# Tuning a nanobody against a NifU family protein

The target is a SUF system NifU family Fe-S cluster assembly protein from a Gemmatimonadota bacterium. The site is a mostly helical surface with adjoining loops, where hydrophobic and charged side chains lie close together.

Target sequence: MLLLMTSDQDELFQAVIQDHFERPRNHGLLGNPTHSGAAHNPFCGDTVRISLRIRDLQVEQVGFEGRGCTISQAAASMLSDLIAGEKANDARRLVAEFVHQITSTGSISPELGDLRALMGVRRFPNRIRCATLAAEAFNRATSEERLGQDQSASEG

Starting nanobody, 124 residues: QVQLVESGGGLVQPGGSLRLSCAASGFTVRKYGMAWFRQAPGKEREGVSWLSGSRGTTTYVDSVKDRFTISRHNANNTVYLQMNMLKPEDTAIYYCAALDFSLIAPDEEDYNYWGQGTQVTVSS

Predicted structure:
Amino acid sequence: MLLLMTSDQDELFQAVIQDHFERPRNHGLLGNPTHSGAAHNPFCGDTVRISLRIRDLQVEQVGFEGRGCTISQAAASMLSDLIAGEKANDARRLVAEFVHQITSTGSISPELGDLRALMGVRRFPNRIRCATLAAEAFNRATSEERLGQDQSASEG
Amino acid sequence: QVQLVESGGGLVQPGGSLRLSCAASGFTVRKYGMAWFRQAPGKEREGVSWLSGSRGTTTYVDSVKDRFTISRHNANNTVYLQMNMLKPEDTAIYYCAALDFSLIAPDEEDYNYWGQGTQVTVSS
């Protein structure tokens, strides 16, 4: 049975968060990823690991695992659902936009989808770290630029 | 700007079938909870069928279960309601609605966007 909704916006946001926590999208690490990353919050012990299959500049598959609070695990589920099927550069832009918006006081972009349910955590500085843990894992998974690779490709 | 446009309504005999379409623009139907509601003459609008945005979970009110099927075609950004074994009590204006998140809700008050409605009449 799907979550029953109320008319209170705060209750709606909590319902979205709870749904992603109880029924995570893309849960489980990929068996043969092209990219992997992990992040850990040493103060509360929360962890998120993200594995990606990026092919032809597109995020073909996403898998995540983690342990921790409702916020960190729901955020991982929301982020994985947002980026699945996107071009890799668009996925990077969306994740960066999420981190920017949740750490600032500005407007909330509709393109962030369900991640918008986490914006209430802006009021609680310790919750911001929980909410951005998956973004850290993603950023580490996609940080692969190397000069050596460029020199190898330019030989010829 | 978000728009929902229903089509496919009409007059049909009992036992017949219709397929309603809800074409969306200004947002991606895969990312949002979608629903069909209906309002029979003199009655309050009621939920009929729901489709979650991310998981694609479907739910139906008991009176249409096994007769109606909600589905989604992401390529043309359209949600469908296949209605089979239609009965006179299915006569109503059918509305497509979208929630601004991927989950769904039973009550119409939680839906942010609505179409204009399409009439379905089941008459012997």

Every structure and binding change here is a computational prediction, not an observation. Numbering runs sequentially along each chain rather than by an antibody scheme.

Initially, the nanobody's CDR3 loop sets Phe101 and Leu103 against the target's surface around Val16, while CDR1 and CDR2 reach nearby charged residues. Each step mutates the baseline, meaning the best design so far, and is compared with it.

## Step 1: Tyr32→Asp

The Tyr32→Asp variant is predicted to bind more weakly than the baseline. In CDR1, Tyr32 only grazes the target's Pro110 and Arg116. The variant has no reliable pose, so contacts cannot explain the loss, though the ring may help shape the loop.

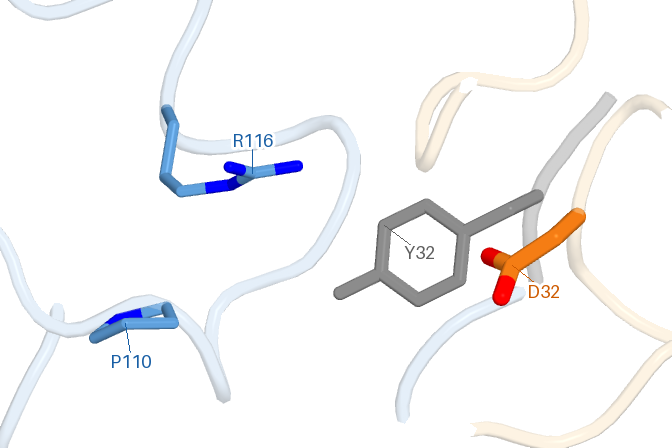
Tyr32→Asp near target Pro110 and Arg116, with the old side chain gray, the new one orange and target residues blue. In every panel, a dashed line is a polar contact in that particular model; the text goes by what most predictions agree on, which may be fewer bonds.

## Step 2: Ile104→Phe

With Ile104→Phe, predicted affinity stays about level. This CDR3 isoleucine brushes the target's Leu2 and Leu3, while phenylalanine finds no lasting partner. The binder's Leu99 gains packing against target Leu12, without a clear net benefit. Ile104 stays.

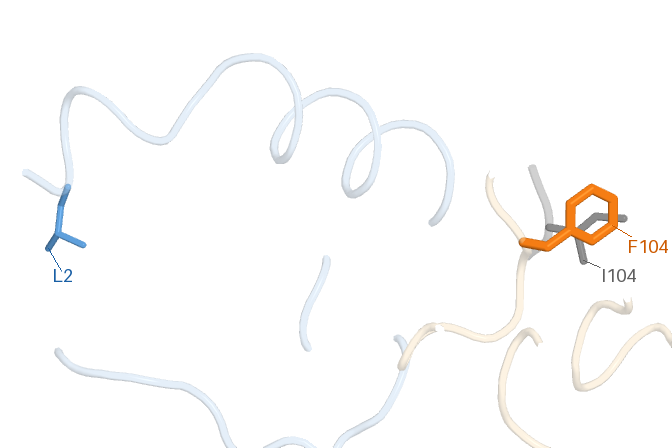
Ile104→Phe beside target Leu2.

## Step 3: Ser54→Asp/Pro106→Leu

For Ser54→Asp/Pro106→Leu, the computed binding verdict is unfavorable. Ser54 in CDR2 lies near the target's Arg25 and Asp81, and Pro106 in CDR3 rests on its Leu4. The variant cannot be placed confidently. Repulsion between the new aspartate and target Asp81 is plausible, as is a loop loosened by losing proline, but the two cannot be separated.

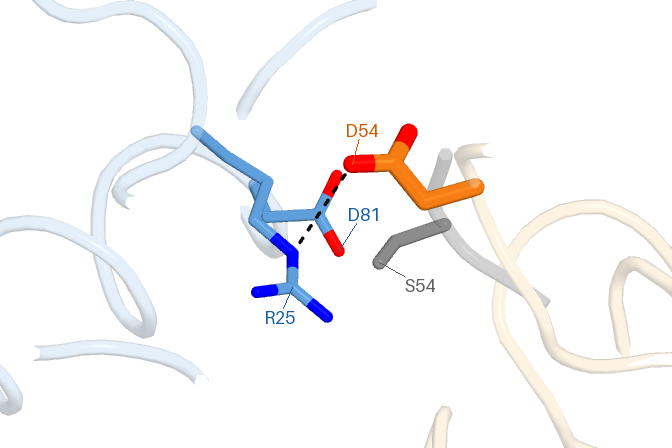
Ser54→Asp near target Arg25 and Asp81.

## Step 4: Arg30→Pro/Phe101→Gly

The Arg30→Pro/Phe101→Gly variant is expected to bind far more weakly, and no dependable pose emerges. In the baseline, CDR1's Arg30 forms a salt bridge with target Asp81, while Phe101 nestles among the target's Leu12, Phe13, Val16, Asp114, Arg116 and Ala117. Glycine cannot fill that space and proline cannot pair with an acid, so either mutation may contribute.

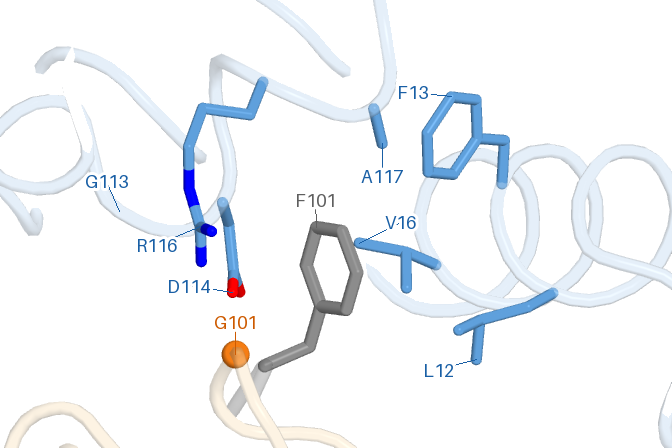
Phe101→Gly, overlaid on the baseline pose, among target Leu12, Phe13, Val16 and Arg116.

## Step 5: Leu103→Ile

Leu103→Ile improves predicted affinity and becomes the baseline. Leucine touches the target's Ala15 and Val16; isoleucine keeps both and adds Asp19, a helical turn along. The two side chains are the same size, so branching closer to the backbone probably fits this helix better.

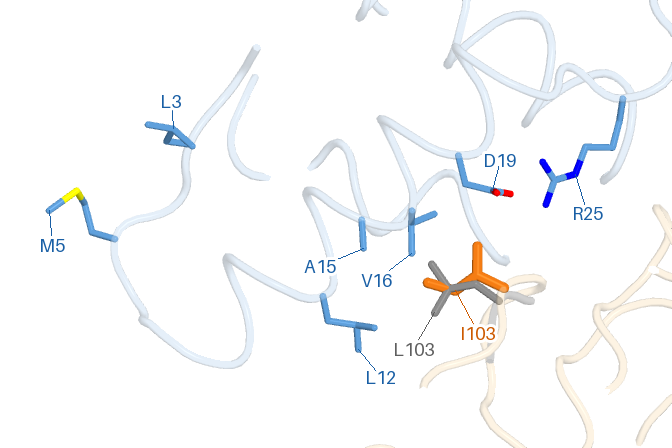
Leu103→Ile against target Ala15, Val16 and Asp19.

## Step 6: Arg30→Tyr/Ser102→Leu

The modelled verdict on Arg30→Tyr/Ser102→Leu is strongly unfavorable. By now Arg30 only skims the target's Asp81 and Ala84, whereas Ser102 in CDR3 hydrogen-bonds to its Arg25 and Asp114. Leucine is bulkier and lacks the hydroxyl, which makes it a likely culprit. With two mutations and no trustworthy pose, that remains an inference.

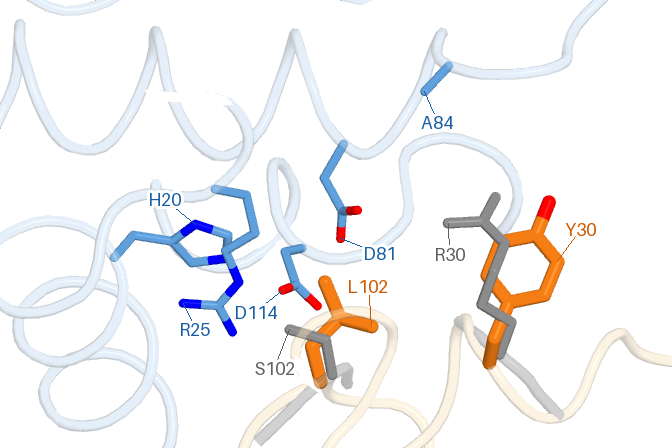
Arg30→Tyr/Ser102→Leu, overlaid on the baseline pose, near target Arg25, Asp81, Ala84 and Asp114.

## Step 7: Lys31→Arg/Thr57→Gln

The Lys31→Arg/Thr57→Gln variant is predicted to bind more strongly, and both mutations carry forward. In CDR1, arginine preserves lysine's salt bridge to target Glu86 and its hydrogen bond to the backbone of target Leu82, and also packs against that leucine. Position 57 in CDR2 makes no stable contact either way. Arginine's broad, flat tip may explain the gain, although it is not tested alone.

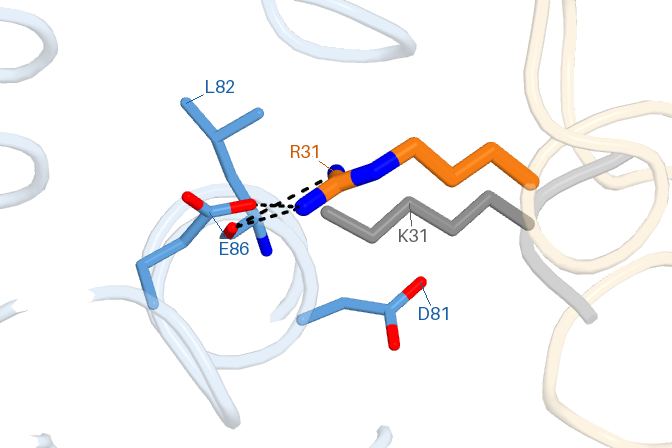
Lys31→Arg with target Asp81, Leu82 and Glu86.

## Step 8: Asp100→Glu/Ile103→Leu

With Asp100→Glu/Ile103→Leu, computed affinity falls below the baseline. At CDR3 position 100, glutamate retains aspartate's salt bridge and backbone hydrogen bond to target Arg116. Leu103 gives up the contact with target Asp19. Undoing step 5 could account for the decline, leaving the longer acid's own effect unknown.

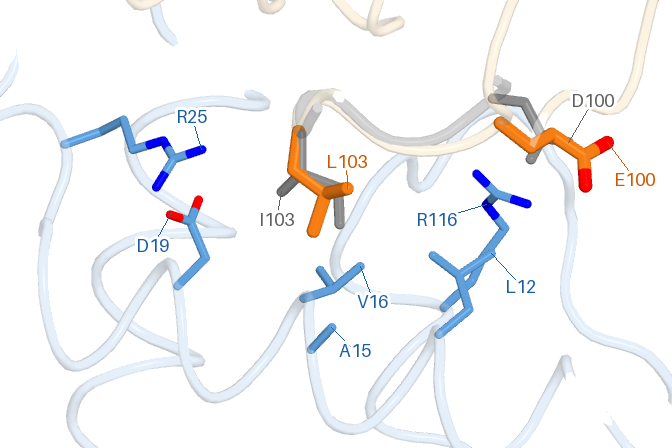
Asp100→Glu/Ile103→Leu with target Ala15, Val16, Asp19 and Arg116.

## Step 9: Ser54→Arg/Arg55→Phe

For Ser54→Arg/Arg55→Phe, the binding prediction is unfavorable. In this baseline Ser54 hydrogen-bonds to target Asp81, which the much longer arginine hardly touches. Its CDR2 neighbor Arg55 lies against the target's Arg23 and Arg25 despite their like charges. Phenylalanine removes that repulsion but keeps only a glancing contact with Arg25, so the lost interactions seem to outweigh the relief.

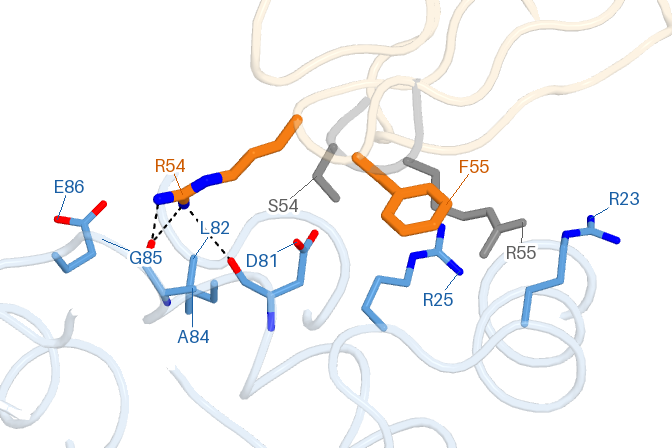
Ser54→Arg/Arg55→Phe near target Arg23, Arg25, Asp81 and Ala84.

## Step 10: Asn112→Asp

The Asn112→Asp variant is expected to bind less well than the baseline. Neither residue at this CDR3 position holds a target contact, and the binder's Leu99 even gains packing against target Leu12. The contacts leave this result unexplained.

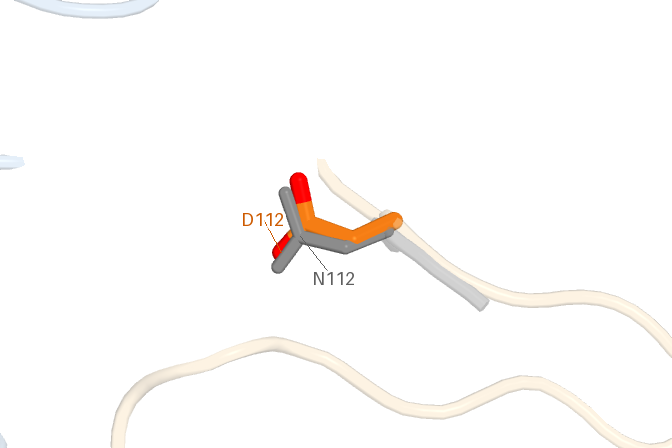
Asn112→Asp, with no target residue close enough to draw.

## Step 11: Arg30→Gly/Phe101→Ile

Predicted affinity drops sharply with Arg30→Gly/Phe101→Ile, and the variant's placement is uncertain. Baseline Arg30 merely brushes target Ala84, while Phe101 remains surrounded by target residues. Isoleucine is hydrophobic too, but probably cannot cover the same surface as a flat ring. Glycine might also unsettle CDR1.

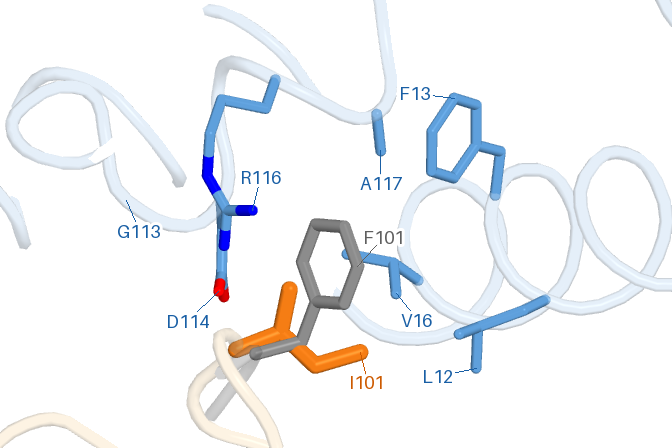
Phe101→Ile, overlaid on the baseline pose, among target Leu12, Phe13, Val16 and Arg116.

## Step 12: Asp107→Arg

The computed verdict on Asp107→Arg is favorable, giving a new baseline. Aspartate at this CDR3 position has no steady partner, but arginine forms salt bridges with the target's Asp8 and Glu11. Those acids sit about one helical turn apart, an arrangement that appears to suit a long, positive side chain.

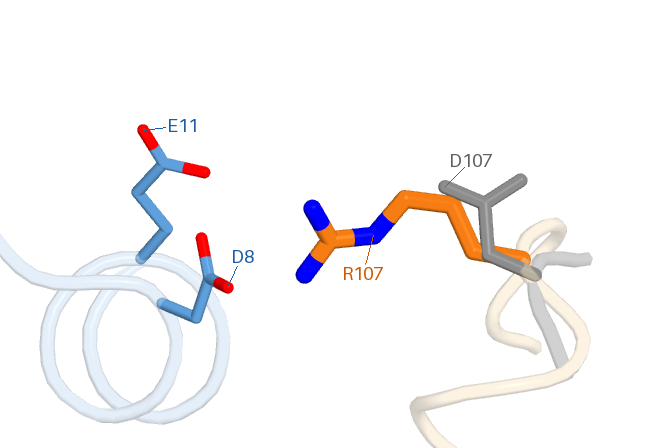
Asp107→Arg beside target Asp8 and Glu11.

## Step 13: Arg55→His/Asp110→Asn

The Arg55→His/Asp110→Asn variant is predicted to bind more tightly, and both mutations are kept. Histidine still packs against target Arg25, now with a hydrogen bond in place of charge repulsion. The binder's Gln57 also gains a hydrogen bond to target Arg23. In CDR3, position 110 grazes target Leu12 before and after. The contacts point toward position 55, though removing the charge at 110 could help too.

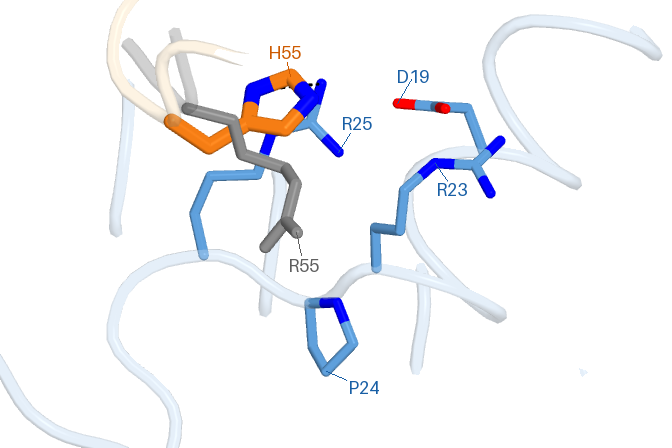
Arg55→His near target Arg23 and Arg25.

## Step 14: Phe101→Tyr/Ser102→Lys

With Phe101→Tyr/Ser102→Lys, modelled affinity is greatly diminished. Tyrosine keeps most of the ring's packing but loses target Phe13. Lysine gains a salt bridge to target Asp81, yet hydrogen-bonds to the target's Arg25 and Asp114 only through backbone, where serine also used its side chain.

Farther away, the binder's Arg31 loses hydrogen bonds to the target backbone at Asp81 and Ala84, and its His55 loses the bond to target Arg25. The larger pair may be shifting the whole interface, at a cost that one new salt bridge cannot repay.

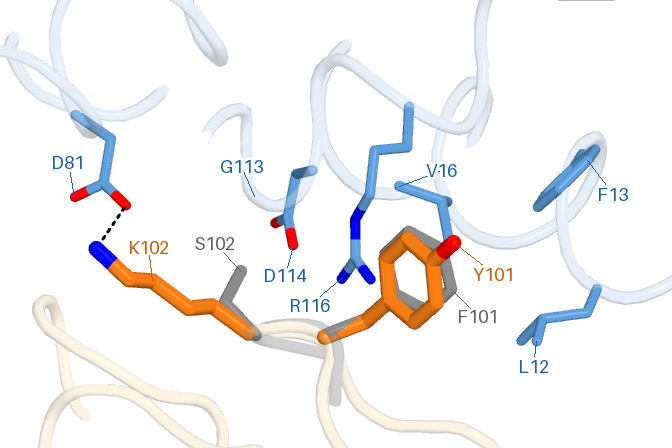
Phe101→Tyr/Ser102→Lys among target Leu12, Phe13, Val16, Asp81 and Asp114.

## Step 15: His55→Leu/Ala105→Asn

For His55→Leu/Ala105→Asn, the predicted binding verdict is favorable, and both mutations join the baseline. Leucine gives up histidine's hydrogen bond but lies against both target Arg23 and Arg25, whose long side chains offer some nonpolar surface. In CDR3, Asn105 lightly touches the target's Leu12 and Ala15, where alanine had no stable contact, and the binder's Asn110 now settles against that Leu12. Better packing in either loop could explain the gain.

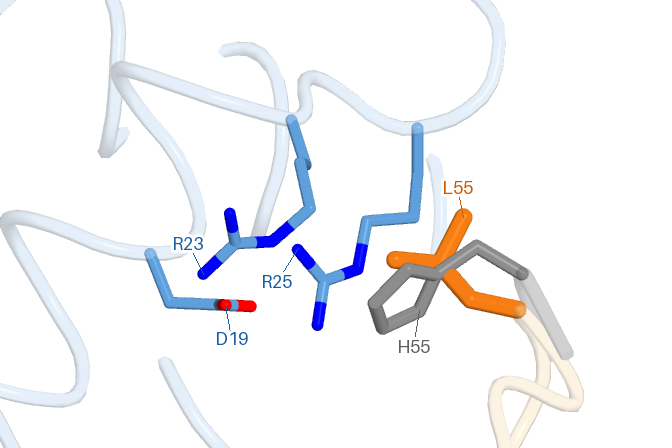
His55→Leu near target Asp19, Arg23 and Arg25.

## What this target wants

The best design comes from step 15 and is predicted to bind far better than the start, with a confidently modelled interface. It carries Lys31→Arg/Arg55→Leu/Thr57→Gln/Leu103→Ile/Ala105→Asn/Asp107→Arg/Asp110→Asn.

Final sequence: QVQLVESGGGLVQPGGSLRLSCAASGFTVRRYGMAWFRQAPGKEREGVSWLSGSLGQTTYVDSVKDRFTISRHNANNTVYLQMNMLKPEDTAIYYCAALDFSIINPREENYNYWGQGTQVTVSS

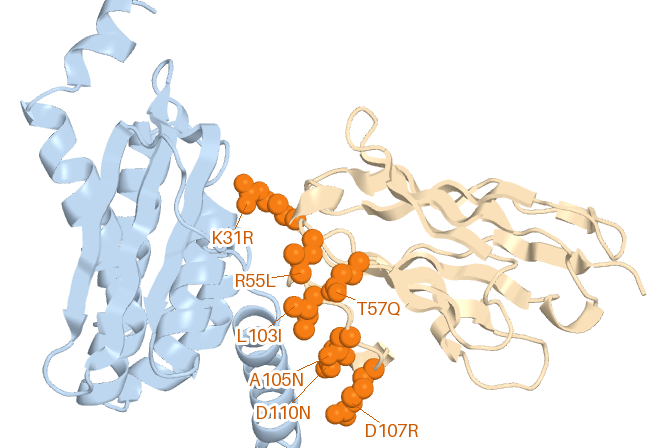
The final complex, with the target pale blue, the binder pale orange and side chains that differ from the start as orange spheres.

The predictions favor a closely fitted CDR3 core: an acid at 100 for target Arg116, phenylalanine at 101 for the target's Leu12, Phe13 and Val16, a small hydroxyl at 102 for its Arg25 and Asp114, and isoleucine at 103 along the helix.

Around that core, they favor arginine at 31 facing target Glu86, arginine at 107 facing target Asp8 and Glu11, and serine at 54 for target Asp81. Position 55 appears best served by an uncharged side chain that stays against the target's arginines.

The predictions argue against aspartate at binder positions 32 and 112, and possibly 54. Above all, they discourage replacing Phe101 or enlarging Ser102: every large loss involves at least one of these, although always in a double mutant.